# Substitutions in a minibinder against an ATP-cone domain

A methionine on one of the target's helices offers a flexible, greasy side chain for a binder to close around, with aromatic rings and aspartates nearby. The target is an ATP-cone domain-containing protein, and the binder is a helical miniprotein of 87 residues. All structures and binding outcomes here come from computer prediction, not from measurement.

Target sequence: MPGRAAAERIRKAIALVNEVADGAGDEEITPTEIAEAIRDCLELKEIEQGSNVRKYLGEALDAVSDGMPADFVAMTLYAALGALGESRPEL

Starting binder sequence: SREEEAERILEAAYREYAREVRRLRRELGDDVDDEDLEFRREERQILIRKAEKLLDPLGELGFSPRETFFRFLALVKRRAREERRRR

Co-folded model of the target and the binder:
Amino acid sequence: MPGRAAAERIRKAIALVNEVADGAGDEEITPTEIAEAIRDCLELKEIEQGSNVRKYLGEALDAVSDGMPADFVAMTLYAALGALGESRPEL
Amino acid sequence: SREEEAERILEAAYREYAREVRRLRRELGDDVDDEDLEFRREERQILIRKAEKLLDPLGELGFSPRETFFRFLALVKRRAREERRRR
Repeated sequence: MPGRAAAERIRKAIALVNEVADGAGDEEITPTEIAEAIRDCLELKEIEQGSNVRKYLGEALDAVSDGMPADFVAMTLYAALGALGESRPEL
Repeated sequence: SREEEAERILEAAYREYAREVRRLRRELGDDVDDEDLEFRREERQILIRKAEKLLDPLGELGFSPRETFFRFLALVKRRAREERRRR
């Protein structure tokens, strides 16, 4: 299904951010690793140019670069996941 | 004004968030540590759900998603500091 790979990648990025926010994960999860996970989402061709999903992913990547708190990055990634559900093409 | 209406909407969302967190404490036990992993994970889910609901009403007032999330997170943190000082 279109969007399944995008949803899985966004959820993977969310999991990394949540481990940072929990403080219970690996202490070596870095901003670079989070940024790479978000860039992996942006590489997917099925995420339409100009879409809200792509906008929120870009904002999340910028937030990581700006040093925003993990909770903020998580909120932005969850918005991307929500927008993906609204943009899902019919089969 | 747009700022006053945004503040009213943010405060209402905070009250809902706070009510759900109090319910969570009752469900997990009144003595649950704020640093308890289950409590923190559930509280984060509440935070995110309330923040997502703000996107449409604040968007209609001209606030971006970034501005919306920042203002809500700042409000939650400010209220937490105020509660600690009342002890």

At the start, the binder's second helix lies against target Asp22, Met75 and Tyr78, and its third helix covers target Phe72 and its neighbours. Each variant is built on the best design so far, called the reference, and compared with it. All substitutions are in the binder.

## p.Arg41Ala, p.Gln45Ala and p.Leu55Ala

In the second helix, Arg41 forms a salt bridge with target Asp22, Gln45 hydrogen-bonds to target Tyr78, and Leu55 grazes target Tyr56 and Ala79. Against the target, the triple alanine variant is predicted to perform worse than the reference. It has no reliable docked position. Alanine can make neither polar bond, a plausible cause, though the three effects cannot be separated.

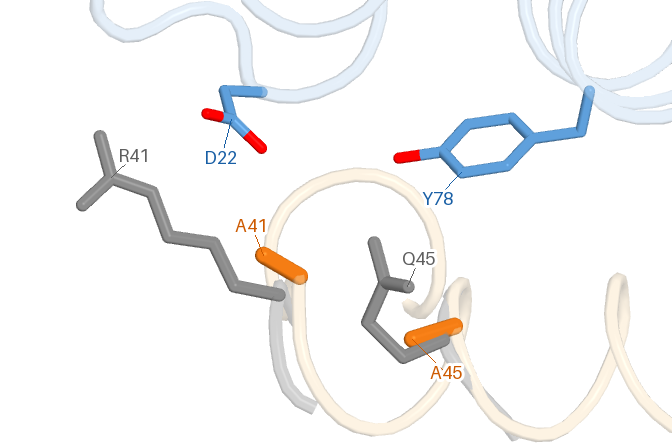
p.Gln45Ala and p.Arg41Ala, overlaid on the reference pose near target Asp22 and Tyr78, with old side chains in gray, new ones in orange and target residues in blue. Only one of the repeated predictions is pictured each time, with dashes for its possible hydrogen bonds; the text follows the consensus of the predictions, so the two can differ.

## p.Ile9Leu

Ile9, in the first helix, makes no lasting contact with the target. As far as predicted binding goes, p.Ile9Leu is detrimental, and the placement of the binder becomes uncertain. The contacts do not explain this; the altered branching may disturb the binder's own packing.

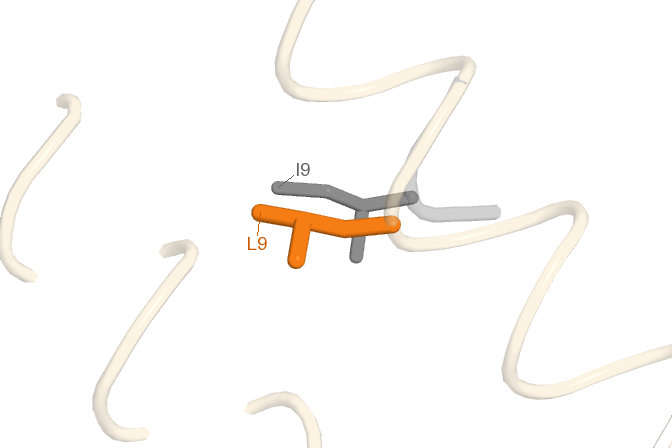
p.Ile9Leu, with no target residue near enough to draw.

## p.Leu37Ser, p.Leu55Val and p.Arg66Glu

Leu37 rests against target Asp22 and Ala24, and Leu55 brushes target Tyr56 and Ala79. Arg66, in the third helix, pairs with target Asp66 and leans on target Phe72. Of the two designs, the better predicted binder is the reference. The variant finds no dependable pose. Glutamate facing an aspartate would turn attraction into repulsion, but shortening the two leucines may also contribute.

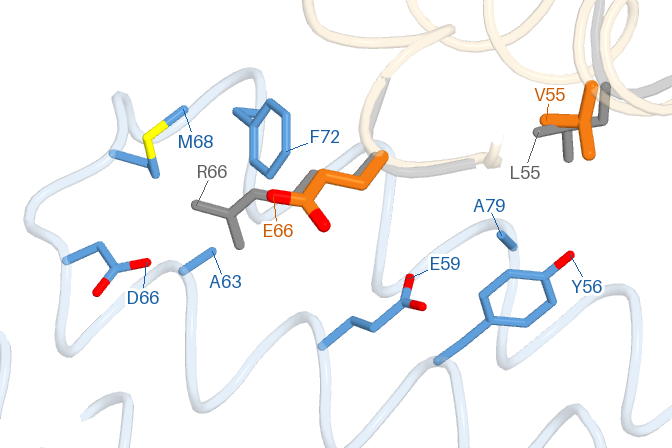
p.Arg66Glu and p.Leu55Val on the reference pose, near target Tyr56, Asp66, Met68 and Phe72.

## p.Glu7Arg

Glu7 sits in the first helix and does not engage the target. The p.Glu7Arg change seems to help predicted binding, and the variant becomes the reference. Arg7 makes no steady contact either, so any explanation is indirect. A more positive binder may suit this aspartate-rich site.

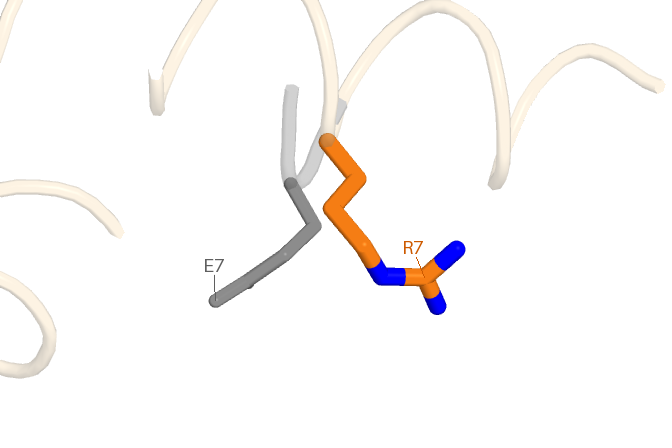
p.Glu7Arg, with no target residue within drawing range.

## p.Lys77Glu

Lys77, in the third helix, has no regular partner on the target. The p.Lys77Glu variant is predicted to perform far worse than the reference and cannot be placed with confidence. No direct contact accounts for this. The shift toward negative charge may be unwelcome beside an acidic surface, or it may upset interactions within the binder.

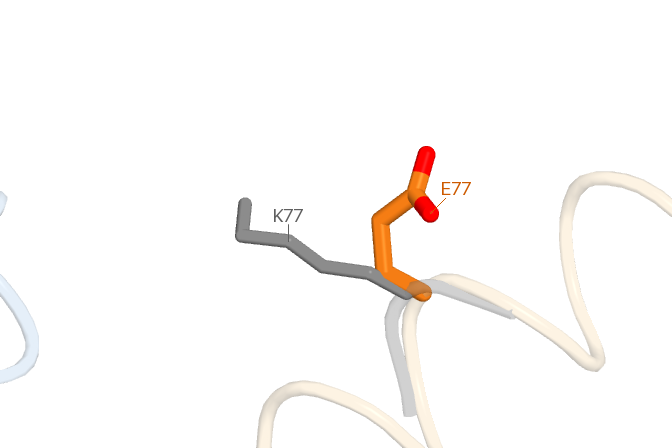
p.Lys77Glu on the reference pose, with no target residue close enough to show.

## p.Lys50Gly

Lys50 belongs to the second helix but holds no steady contact with the target. For predicted binding, p.Lys50Gly is highly beneficial, and it is carried forward.

Gly50 has no steady contact of its own, yet the interface shifts. Binder Arg44 gains a salt bridge with target Asp71, binder Ile48 also meets Asp71, and binder Gln45 gains a hydrogen bond to target Asn18. Meanwhile binder Leu37 leaves target Asp22, and binder Arg40 loses its hydrogen bonds to the backbone of target Ala21 and Asp22. Glycine usually destabilises a helix, but here its small size or flexibility may let the helix seat differently.

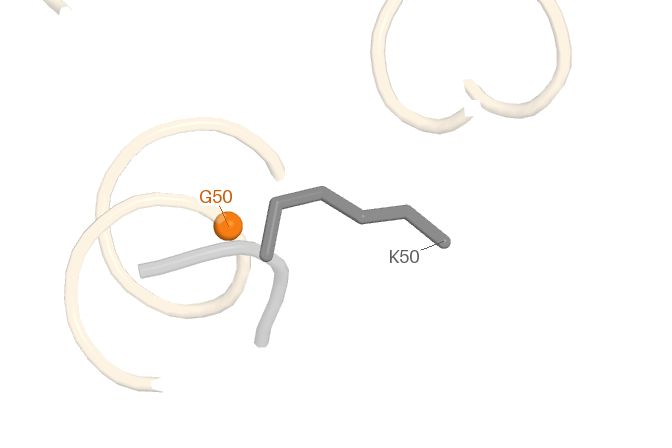
p.Lys50Gly, with no target residue near enough to appear.

## p.Arg44Asn, p.Glu52Gln and p.Leu55Lys

Arg44 now bridges target Asp22 and Asp71, hydrogen-bonds to target Asn18 and touches target Ala21. Glu52 pairs with target Arg88 and lies against target Tyr78 and Ala79, while Leu55 nestles against target Tyr56 and Met75. The better predicted binder is the reference, by a wide margin. No trustworthy pose emerges for the variant. Neutral amides cannot form salt bridges, and lysine brings charge to a hydrophobic patch; any of these could be responsible.

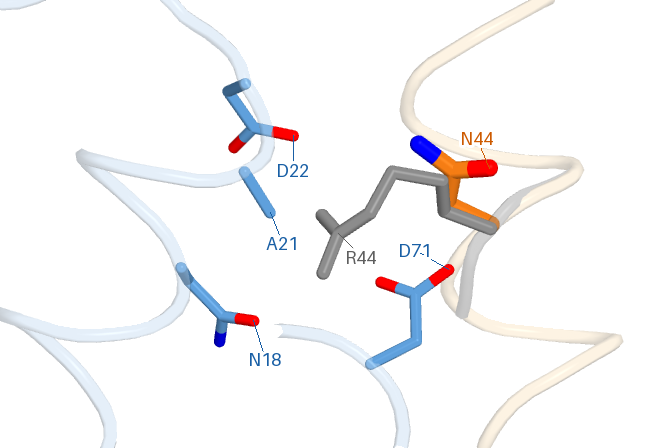
p.Arg44Asn on the reference pose, with target Asn18, Ala21, Asp22 and Asp71.

## p.Arg44His, p.Glu52Asp and p.Phe69Pro

Arg44 spans target Asp22 and Asp71, Glu52 reaches target Arg88, and Phe69, in the third helix, covers target Asp71, Phe72 and Met75. These changes seem to hurt predicted binding badly, leaving the docking unresolved. Histidine is shorter than arginine and mostly uncharged, aspartate has less reach than glutamate, and proline removes an aromatic ring while straining the helix. Their individual costs are unknown.

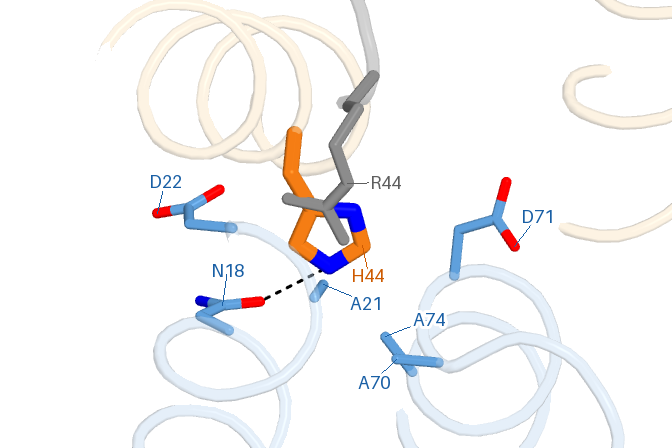
p.Arg44His among target Asn18, Ala21, Asp22 and Asp71.

## p.Glu27Ala

Glu27, in the first helix, has no persistent target contact. The p.Glu27Ala variant is predicted to perform on par with the reference and is not kept. Ala27 likewise stays clear of the target. Binder Glu52 loses its salt bridge with target Arg88, which suggests that this pairing is not essential. Removing a negative charge is evidently no guarantee of a gain.

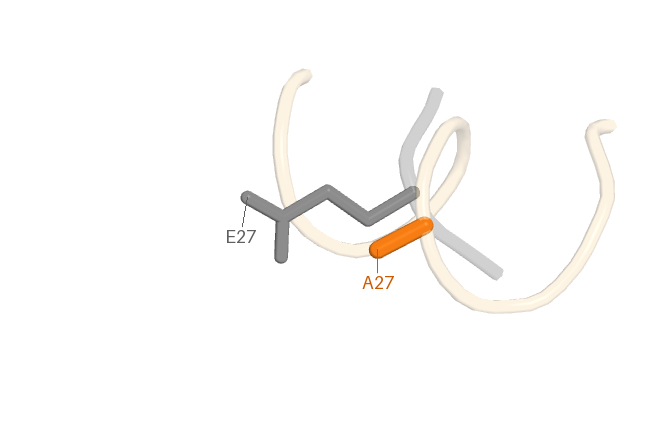
p.Glu27Ala, with no target residue close enough to draw.

## p.Asp33Ser, p.Leu47Phe and p.Arg79Lys

Asp33, in a loop, and Arg79, in the third helix, have no steady target partners. Leu47, in the second helix, only skims target Asp71. As far as predicted binding goes, the combination is beneficial, and all three substitutions enter the reference. Phe47 still just skims Asp71 and the other two remain unengaged, so the contacts reveal neither the reason for the gain nor which substitution provides it.

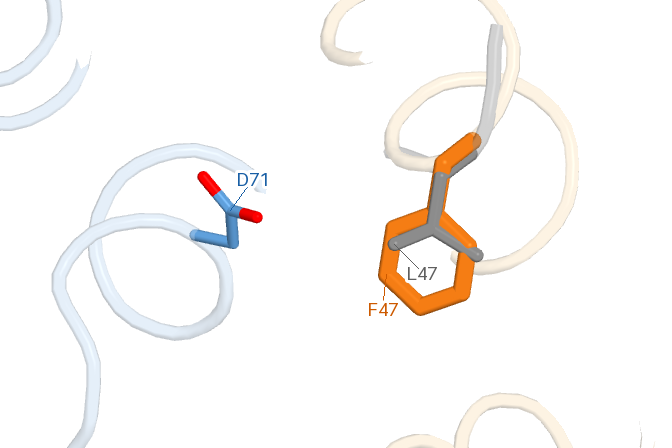
p.Leu47Phe beside target Asp71.

## p.Glu42Val, p.Arg66Trp and p.Phe69Ser

Glu42 lightly touches target Leu91. Arg66 pairs with target Asp66 and lies along target Met68 and Phe72, and Phe69 fits against target Pro69, Asp71, Phe72 and Met75. Of the two designs, the reference is by far the better predicted binder. The variant has no well-defined pose. Tryptophan cannot replace the salt bridge and serine gives up a broad hydrophobic face. Both are likely costs, though neither is tested alone.

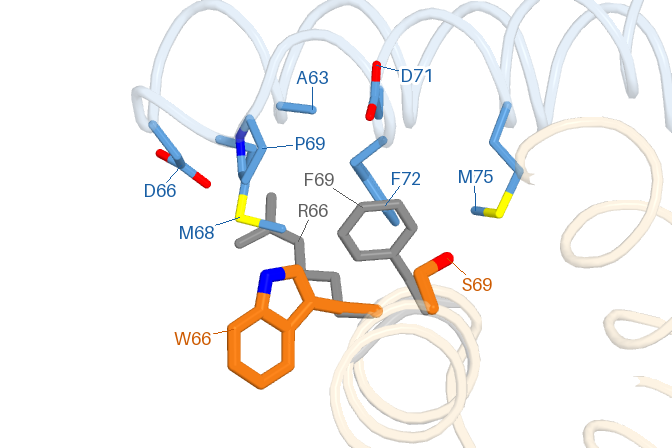
p.Arg66Trp and p.Phe69Ser on the reference pose, near target Asp66, Met68, Pro69, Phe72 and Met75.

## p.Arg49Asp, p.Ala51Tyr and p.Leu55Phe

In the second helix, Arg49 lies against target Arg88 despite their like charges. Ala51 and Leu55 both touch target Met75, and Leu55 also meets target Tyr56. The changes seem to hurt greatly, and the prediction settles on no clear complex. Two added rings may crowd the methionine. Aspartate looks like a natural partner for target Arg88, but any benefit it brings is not visible in this combination.

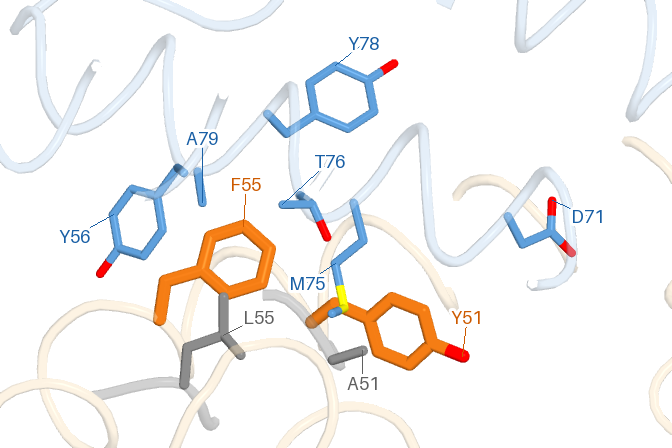
p.Leu55Phe and p.Ala51Tyr near target Tyr56, Met75, Tyr78 and Ala79.

## p.Glu42Asp, p.Ile48Leu and p.Pro65Ala

Glu42 grazes target Leu91, Ile48 sits among target Asp71, Ala74, Met75 and Tyr78, and Pro65, in the third helix, rests on target Phe72. This variant is predicted to perform worse than the reference.

Asp42 has no steady contact, Ala65 still meets Phe72, and Leu48 keeps Asp71 and Tyr78 but loses Ala74 and Met75. Binder Asp56 gains a hydrogen bond to target Tyr56, while binder Arg44 releases target Ala21 and Asp22, and binder Gln45 releases target Asn18. Leucine may fit the hollow less well than isoleucine and shift the helix, although the other substitutions could share the responsibility.

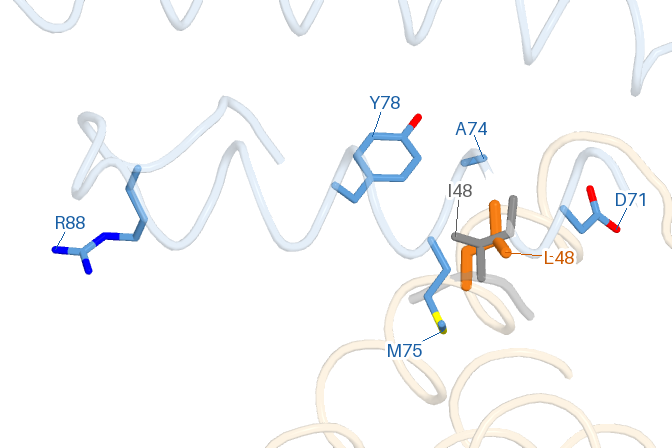
p.Ile48Leu with target Asp71, Ala74, Met75, Tyr78 and Arg88.

## p.Arg49Lys

Arg49 lies alongside target Arg88, two positive groups close together. For predicted binding, p.Arg49Lys is strongly detrimental, and the pose becomes unreliable. Since the charge is preserved, shape probably matters. The flat guanidinium groups of arginines can stack, an arrangement open to neither lysine nor the aspartate tried earlier.

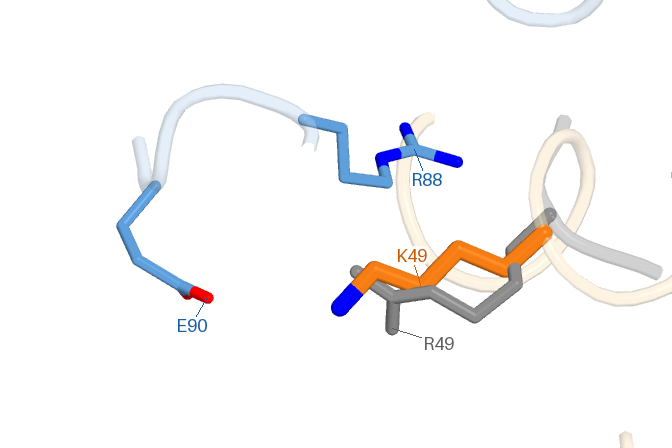
p.Arg49Lys on the reference pose, near target Arg88 and Glu90.

## p.Leu55Gln

Leu55 makes hydrophobic contact with target Tyr56 and Met75. Between the reference and p.Leu55Gln, the reference is much the better predicted binder, and the variant does not dock convincingly. Glutamine is similar in size but polar. Alanine, valine, lysine and phenylalanine also appear here in weaker variants, always with other changes, so the patch plausibly favours both the greasiness and the shape of leucine.

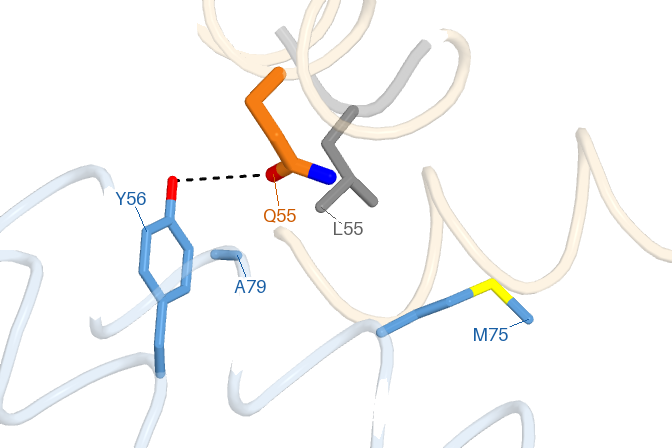
p.Leu55Gln with target Tyr56, Met75 and Ala79.

## p.Arg41Lys, p.Arg44Val and p.Gln45Glu

Arg41 and Arg44 both pair with target Asp22, and Arg44 also binds target Asp71 and Asn18. Gln45 hydrogen-bonds to target Asn18, Tyr78 and Arg88 and touches target Leu91. The changes seem to hurt predicted binding severely, with no credible pose remaining. Lysine keeps its charge, but valine makes no polar side-chain bonds and glutamate lacks the amide donor, so together they probably dismantle this network.

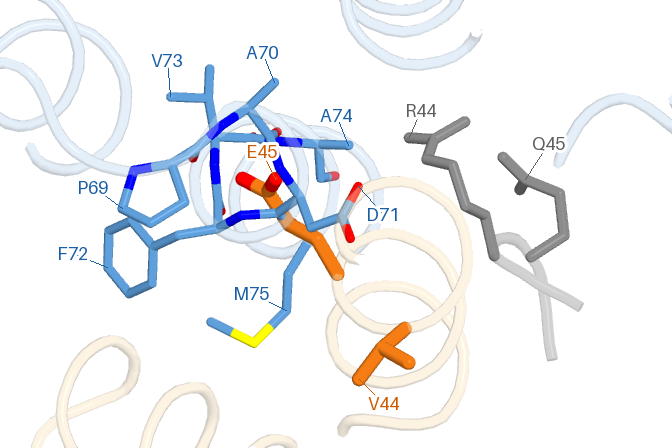
p.Arg44Val and p.Gln45Glu on the reference pose, with target residues Pro69 through Met75.

## The final design

The best design carries p.Glu7Arg, p.Asp33Ser, p.Leu47Phe, p.Lys50Gly and p.Arg79Lys. It is predicted to bind far better than the starting design, with a confidently modelled interface.

Final binder sequence: SREEEARRILEAAYREYAREVRRLRRELGDDVSDEDLEFRREERQIFIRGAEKLLDPLGELGFSPRETFFRFLALVKRKAREERRRR

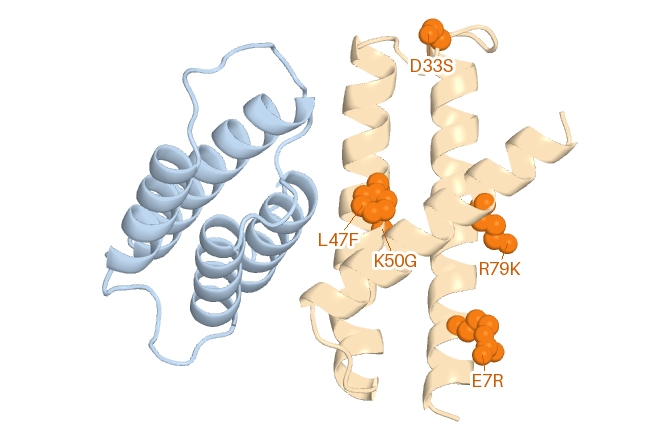
The whole final complex, with the target in pale blue, the binder in pale orange and side chains that differ from the start as orange spheres.

## What this target wants from a binder

The predictions favour a close hydrophobic fit around target Met75, supplied by binder Ile48, a small Ala51, Leu55 and an aromatic Phe69. Binder Pro65 and Phe70 extend this surface over target Phe72, Met68 and Pro69.

Around that core, they favour long, positive side chains facing the target's aspartates: binder Arg41 and Arg44 at Asp22, Arg44 also at Asp71, and Arg66 at Asp66. Binder Gln45 supplies a neutral amide to target Asn18, Tyr78 and Arg88. Binder Arg49 lies against Arg88, and binder Glu52 forms an apparently dispensable salt bridge with it. Of these interface positions, only 49 and 55 are tested singly; support for the others comes from contacts and combined substitutions.

The predictions argue against a polar residue at binder position 55, lysine at 49, and combinations that remove the arginines or crowd target Met75. Positions outside the interface matter too: the gains all come from residues with little or no direct contact, most strikingly Gly50, while leucine at 9 and glutamate at 77 are best avoided.